A nanobody against the copper chaperone PCu(A)C

The target, PCu(A)C from Alphaproteobacteria: MTERSMMTTRRTLGIGLAALALTPGVAGAHEPRRGPNGGQKVDIGQNHGELVAQGGTLRLFLFDGADRPLPAAGASAQAVVLAGGRQATVALTPAGANVLAGSGDFTAARGMRAVVTLTLPNQRPVQARFTPMDQD

The starting binder, a nanobody: QVKLEESGGGLVQAGRSLRLSCAASEHLGKLVLIGWFRQAPGKERESVAVIFIIDGEISYADSVKGRFTISRDNAKKTLYLQMNSLKPEDTAVYYCAANGISGGGKFSWGQGTQVTVSS

The predicted pose of the binder on its target:
């Protein structure tokens, strides 16, 4: 068995470990930098958020501090986006078990910035800044 | 909604400098971002320089990098844009804009101040 087994494999492990990106000295950077859904994963409050930007859409995947999926029910978020010199605000609402999603007047592109303000049920809003198209 | 009022625009010769100011109606720490945008004749509005309040990161347009400096004075609720080595292509209406309060919805915009750079 010389293939990449997957074991690890194709079934589960690769996804989680793909987030082990190395980033020198950048403020606020924590591992993992890539999330299991191909987006940028960062700390947000006491939790983790992974932002995926594609075309004019955003998906925010929620994880707790142990990287377990965090329910999106009852949560909301807003993203302020700068992309291509233009700005947009995108409302993110529950769209899956641990996903908030929305669309806005922007096109995902390298160099884009987004600030997400996340409100979990009965909690104060928390914020994080993302650069979802800056692949490391 | 935060109210924004720009000042400091005018007519200036190429190579010279101007400093724009933007007075905000509330403390800048309550904002998500605040910055300068501009619209030249016949062009779409574009970001020039923006501060992200959460971590203080600054983003500049490539066309102004090294020539323009954004700064703020939190005690005075004021944002500044120092524009050095001005070029005719910097001619535009310059707007102060912010997205704020609770990560809210809409951007708040000032009325704009004209900057005209003559050769």
């Amino acid at each position: 068995m010389t293939e990449r087994s997957m074991m690890t494999t194709r079934r589960t492990l690769g996804i989680g470990l793909a987030a082990l990106a190395l980033t020198p000295g950048v403020a606020g950077a924590h591992e993992p930098r890539r999330g299991p859904n191909g987006g940028q994963k960062v700390d947000i409050g006491q939790n983790h958020g992974e932002l995926v930007a594609q075309g004019g859409t955003l998906r925010l995947f929620l994880f707790d501090g142990a990287d377990r999926p965090l329910p999106a029910a009852g949560a909301s978020a807003q993203a302020v986006v700068l992309a291509g010199g233009r700005q947009a605000t995108v409302a993110l609402t529950p769209a899956g078990a641990n996903v908030l999603a929305g669309s806005g007047d922007f096109t995902a592109a390298r160099g884009m910035r987004a600030v997400v303000t996340l409100t979990l049920p009965n909690q104060r809003p928390v914020q994080a800044r993302f650069t979802p198209m800056d692949q490391d | 909604q935060v109210k924004l009022e720009e000042s400091g625009g005018g007519l200036v010769q190429a190579g010279r400098s101007l400093r724009l100011s933007c007075a905000a109606s509330e403390h800048l720490g309550k904002l998500v971002l605040i910055g300068w945008f501009r619209q030249a004749p016949g062009k779409e509005r574009e970001s020039v320089a923006v501060i992200f309040i959460i971590d203080g990161e600054i983003s500049y347009a490539d066309s102004v990098k090294g020539r323009f400096t954004i700064s703020r004075d939190n005690a005075k609720k004021t944002l500044y844009l120092q524009m050095n080595s001005l070029k005719p292509e910097d001619t535009a209406v310059y707007y102060c804009a912010a997205n704020g309060i609770s990560g809210g919805g809409k951007f708040s915009w000032g009325q704009g101040t004209q900057v005209t750079v003559s050769s």

The site lies on the target's strands, with nonpolar Val80, Leu82 and Val115, polar Gln78, Gln87, Thr89, Thr117 and Gln127, and positively charged Arg86, Arg113 and Arg129, plus Gly85 in a loop. Numbering is sequential along each chain, not by an antibody scheme, and every edit is to the binder. All structures and binding effects here are computed, and none has been tested by experiment.

1. What does Ser102→Gln + Phe107→Tyr do in CDR3? Predicted affinity falls sharply, and the variant has no reliable pose. In the starting design, Ser102 makes no lasting target contact, while Phe107 rests on the target's Val80 and Gln87. An added hydroxyl may be hard to accommodate there, though either edit could be responsible.

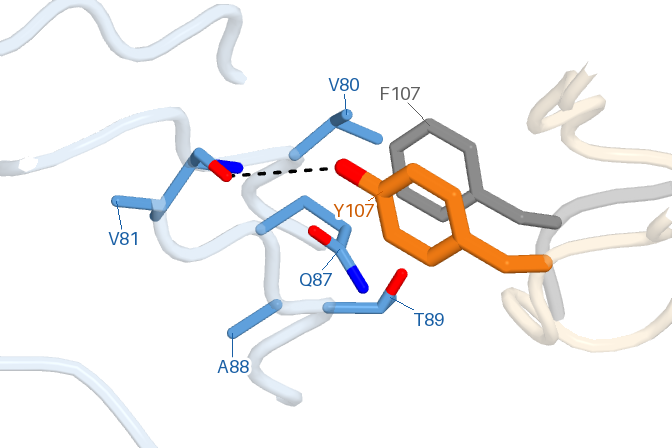
Phe107→Tyr near the target's Val80, Gln87 and Thr89, with the old side chain gray, the new one orange and target residues blue. The close-ups each come from a single predicted structure, whose polar contacts are dashed; the text goes by what most predictions agree on, which may be fewer bonds.

2. How does Ile54→Val + Ile58→Lys fare in CDR2? Predicted binding is stronger, and this variant becomes the running best. Ile54 touches the target's Gln127 and Ala128, the smaller valine only Gln127. Position 58 has no steady target contact before or after, so the contacts do not explain the gain.

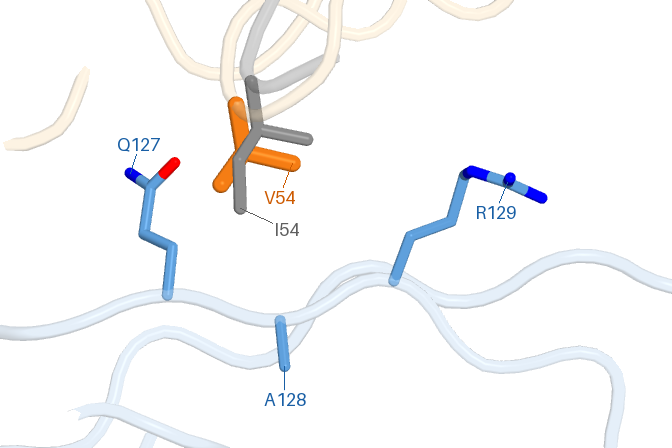
Ile54→Val beside the target's Gln127, Ala128 and Arg129.

3. What follows from Glu57→Asp + Gly105→Pro? A predicted loss. In the running best, Glu57 of CDR2 only lies against the target's Arg129, and aspartate adds a salt bridge to it. In CDR3, Gly105 makes backbone hydrogen bonds to the target's Gln78 and Thr89, but proline keeps only the second. Its rigid backbone, lacking an amide hydrogen, may cost more than the bridge returns.

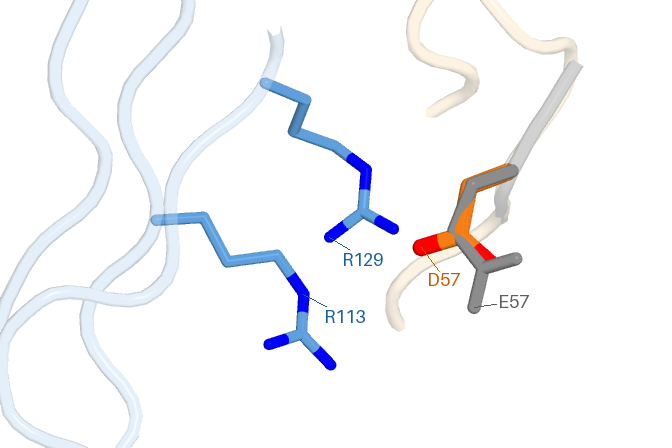
Glu57→Asp with the target's Arg113 and Arg129.

4. And Asn99→Leu + Phe107→Tyr, both in CDR3? Predicted binding is far weaker, with no dependable placement on the target. Asn99 touches the target's Val80 and hydrogen-bonds to Thr89, a bond that leucine's side chain cannot make. Tyr107 has now appeared in two large losses, though never alone.

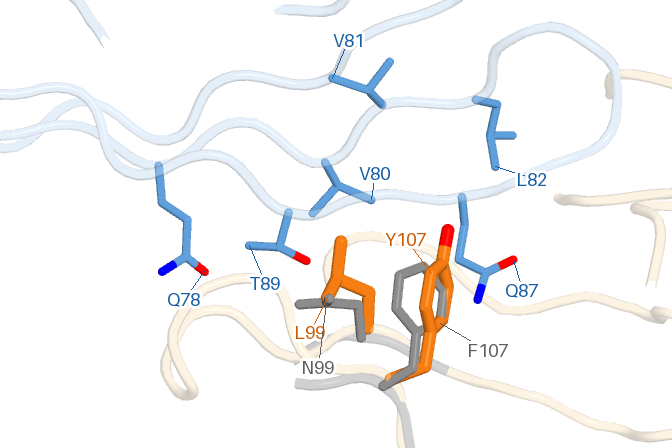
Asn99→Leu + Phe107→Tyr, overlaid on the earlier pose near the target's Gln78, Val80, Gln87 and Thr89.

5. Where does Val54→Ile + Glu57→Asp lead? Predicted affinity falls. Isoleucine regains the target's Ala128, and Asp57 forms salt bridges to both Arg113 and Arg129, but the binder's framework Phe37 loses touch with the target's Leu82. Extra bulk at 54 may shift how the binder sits, which would also fit variant 2.

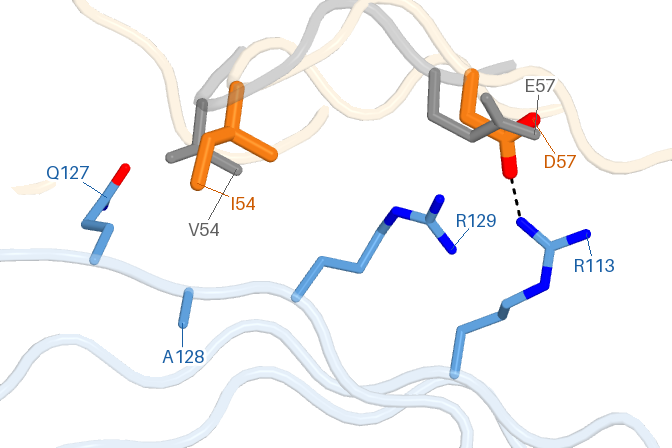
Val54→Ile + Glu57→Asp near the target's Arg113, Gln127, Ala128 and Arg129.

6. What about two charges in CDR3, Asn99→Asp + Phe107→Lys? The predicted loss is large, and no pose can be trusted. Both original residues lie against the target's Val80. Charged groups give up favorable contact with water when buried, so this nonpolar spot probably suits them poorly.

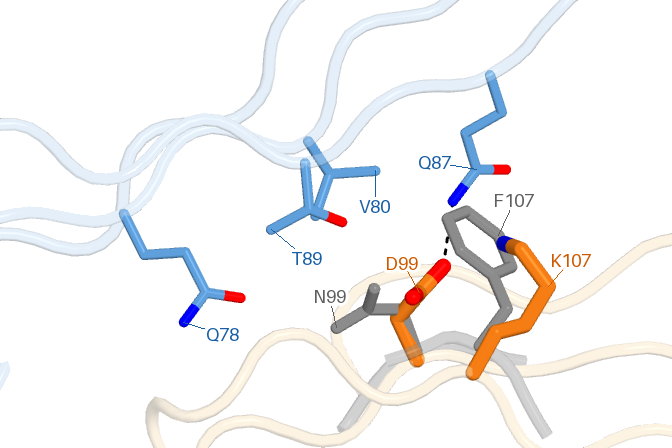
Asn99→Asp + Phe107→Lys near the target's Gln78, Val80, Gln87 and Thr89.

7. How does CDR2 take Phe52→Tyr + Val54→Leu? Predicted binding is much weaker. Tyrosine keeps the ring's contacts with the target's Leu82, Arg113, Val115 and Arg129, and leucine reaches Ala128 as well as Gln127. The binder's Asp55, however, stops packing against Arg129. Crowding from the larger side chains is possible, but the contacts hardly account for so large a drop.

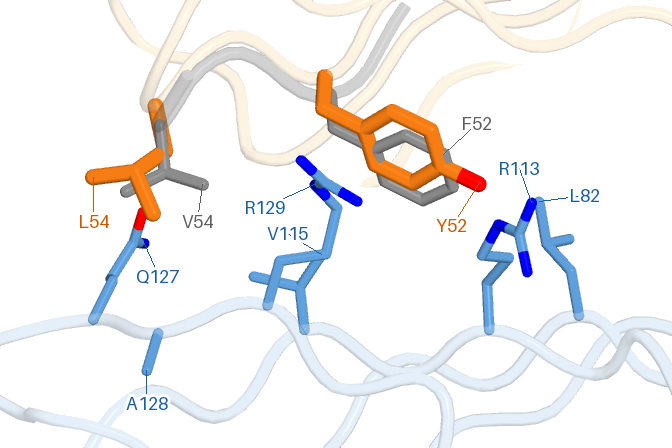
Phe52→Tyr + Val54→Leu among the target's Leu82, Arg113, Val115, Gln127 and Arg129.

8. What comes of Gly104→Arg + Phe107→Leu? Predicted affinity drops. Position 104 only grazes the target's Gln78 either way, while Leu107 keeps Gln87 but loses Val80. The binder's Val54 picks up Val115, yet its framework loosens: Phe37 leaves Leu82 and Gln87, and Trp109 leaves Gln87. The ring at 107 may help seat these neighbors.

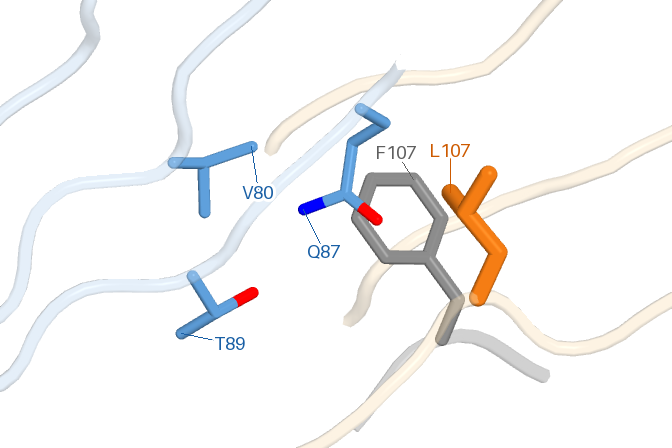
Phe107→Leu with the target's Val80, Gln87 and Thr89.

9. What happens with Val32→Pro + Asn99→Leu? Predicted affinity falls steeply, and the modeled pose becomes uncertain. Val32 in CDR1 supplies a nonpolar contact with the target's Val115, which proline could disturb by reshaping the loop. Leu99 again removes the group that bonds to Thr89, and either change could matter.

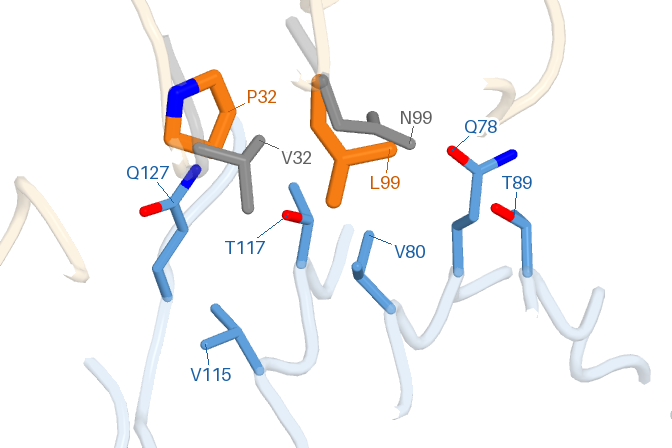
Val32→Pro + Asn99→Leu, overlaid on the earlier pose near the target's Val80, Thr89 and Val115.

10. How does Glu57→Asp + Phe107→Trp compare? It brings a predicted loss. Asp57 adds a salt bridge to the target's Arg129, and tryptophan keeps Val80 and Gln87 while gaining a hydrogen bond to Thr89. These added contacts leave the result unexplained, although the larger ring may fit less comfortably.

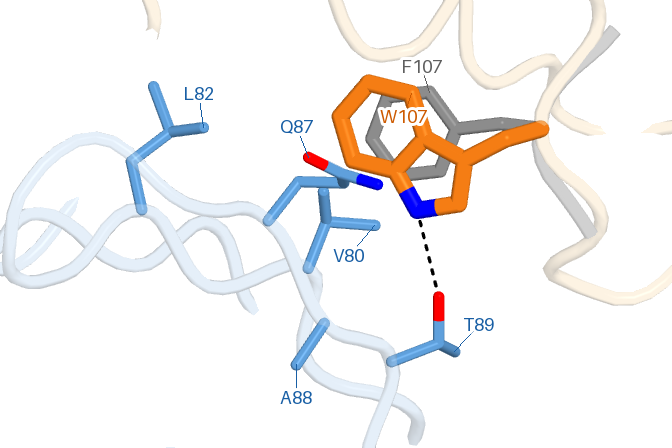
Phe107→Trp near the target's Val80, Leu82, Gln87 and Thr89.

11. And Glu57→Asp + Asn99→Tyr? The predicted gain is large, making this the new running best. Asp57 forms salt bridges to the target's Arg113 and Arg129. Tyr99 trades asparagine's hydrogen bond to Thr89 for one to Gln78, and lies across Val80 and Thr89. The binder's Ile101 now meets Thr117, and its Phe107 reaches Thr89. Since Asp57 also appears in three losses, tyrosine, with a ring for packing and a polar tip, is the likelier source, though neither edit is tested alone.

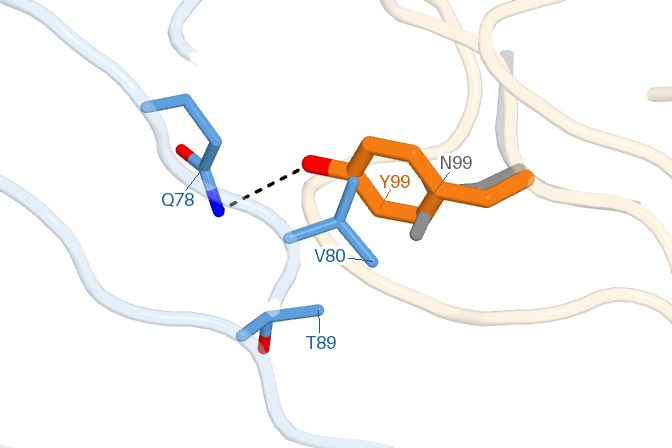
Asn99→Tyr with the target's Gln78, Val80 and Thr89.

12. What is the effect of Ser59→Phe + Tyr99→Arg? Predicted binding is far weaker. In CDR2, Ser59 scarcely reaches the target's Arg113, whereas phenylalanine presses on it and on Leu82. Arg99 hydrogen-bonds to Gln78 and Thr89 and still touches Val80, but no longer packs against Thr89. The binder's Ser47, Ile101 and Phe107 also lose their packing on Gly85, Thr117 and Thr89, respectively. Either edit may unsettle the wider fit.

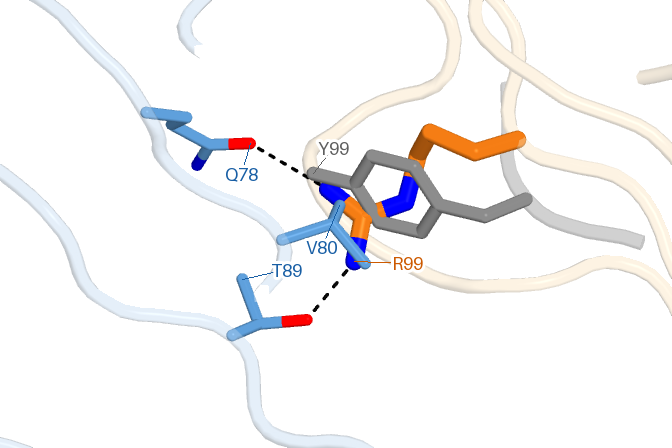
Tyr99→Arg beside the target's Gln78, Val80 and Thr89.

13. What does Ile34→Val + Ile101→Thr bring? Predicted affinity is essentially unchanged, so the running best stays. Position 34 in CDR1 makes no lasting target contact in either form. In CDR3, threonine touches the target's Thr117 as isoleucine does, perhaps because both branch close to the backbone.

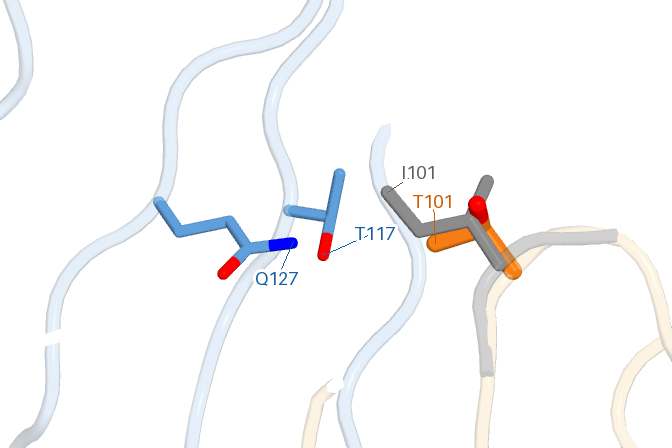
Ile101→Thr near the target's Thr117 and Gln127.

14. Where does Phe52→Lys + Gly105→Asp leave the binder? With a large predicted loss and no well-defined pose. Phe52 spans the target's Leu82, Val115, Arg113 and Arg129, so lysine removes a broad ring and would put positive charge beside two arginines. Aspartate may also restrict the backbone with which Gly105 bonds to Thr89.

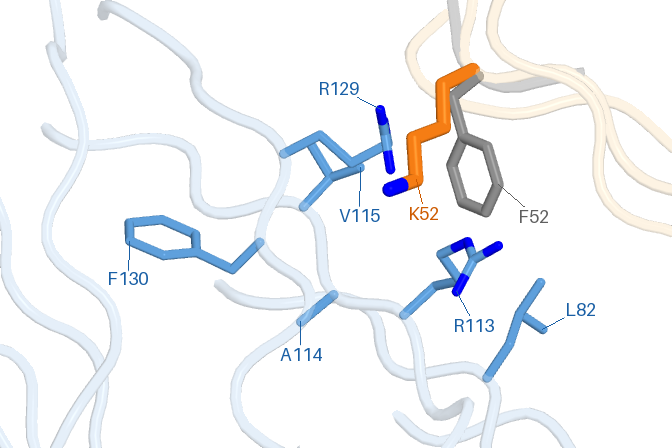
Phe52→Lys, overlaid on the earlier pose among the target's Leu82, Arg113, Val115 and Arg129.

15. How about Asp55→Asn + Tyr99→Phe? Predicted affinity falls a long way, and the binder has no reliable placement. Each edit preserves shape but removes a chemical feature: the charge behind Asp55's salt bridge to the target's Arg129, and the hydroxyl with which Tyr99 can bond to Gln78. At least one probably matters, but the pair cannot tell us which.

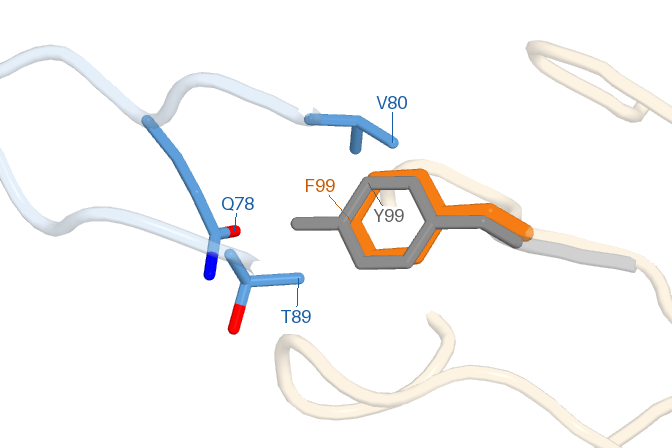
Tyr99→Phe near the target's Gln78, Val80 and Thr89.

16. What results from Asp55→Lys + Asp57→Asn? Predicted binding is much weaker, and the pose is again uncertain. Both aspartates form salt bridges to the target's Arg129, and Asp57 also pairs with Arg113. Reversing one charge and erasing the other probably turns attraction into repulsion.

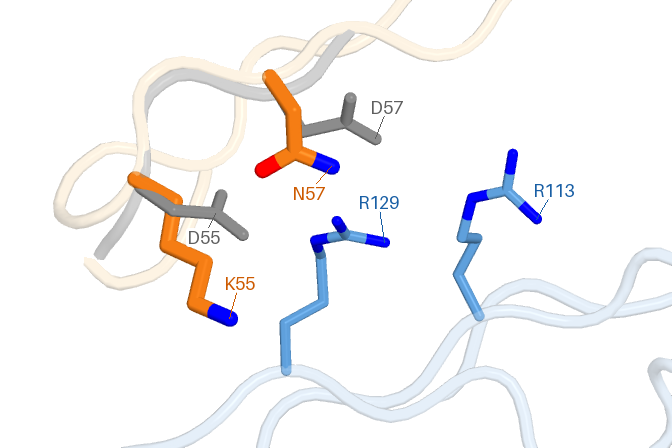
Asp55→Lys + Asp57→Asn, overlaid on the earlier pose beside the target's Arg113 and Arg129.

The overall best is variant 11, which carries Ile54→Val + Glu57→Asp + Ile58→Lys + Asn99→Tyr. Its modeled interface is confident, and its predicted binding is far stronger than the starting design's.

Its sequence: QVKLEESGGGLVQAGRSLRLSCAASEHLGKLVLIGWFRQAPGKERESVAVIFIVDGDKSYADSVKGRFTISRDNAKKTLYLQMNSLKPEDTAVYYCAAYGISGGGKFSWGQGTQVTVSS

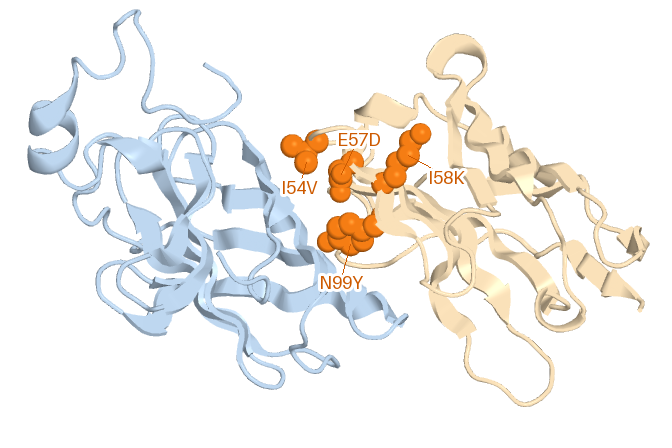
The final complex, with the target pale blue, the binder pale orange and the side chains that differ from the start as orange spheres.

So what does this target want? Because the edits come in pairs, each preference is an inference. The predictions favor nonpolar cover for the target's Val80, Leu82 and Val115, supplied by the binder's Phe52 and Phe107 along with Val32, Leu33, Phe37 and Val50. At binder position 99 they favor tyrosine, which packs on the target's Val80 and Thr89 while bonding to Gln78. Opposite the target's Arg113 and Arg129 they favor acidic residues at 55 and 57, with a compact valine at 54. The binder's Gly105 offers its backbone to Thr89, and position 101 accepts isoleucine or threonine. The unedited framework adds Glu44 against the target's Arg86, Ser47 against Gly85 and Trp109 against Gln87.

The predictions argue against replacing Phe52, Gly105 or Phe107, enlarging position 54, putting charge or a purely nonpolar side chain at 99, or facing the target's arginines with lysine. They also warn against trusting an added hydrogen bond or salt bridge by itself, since several variants gain one and still lose predicted affinity.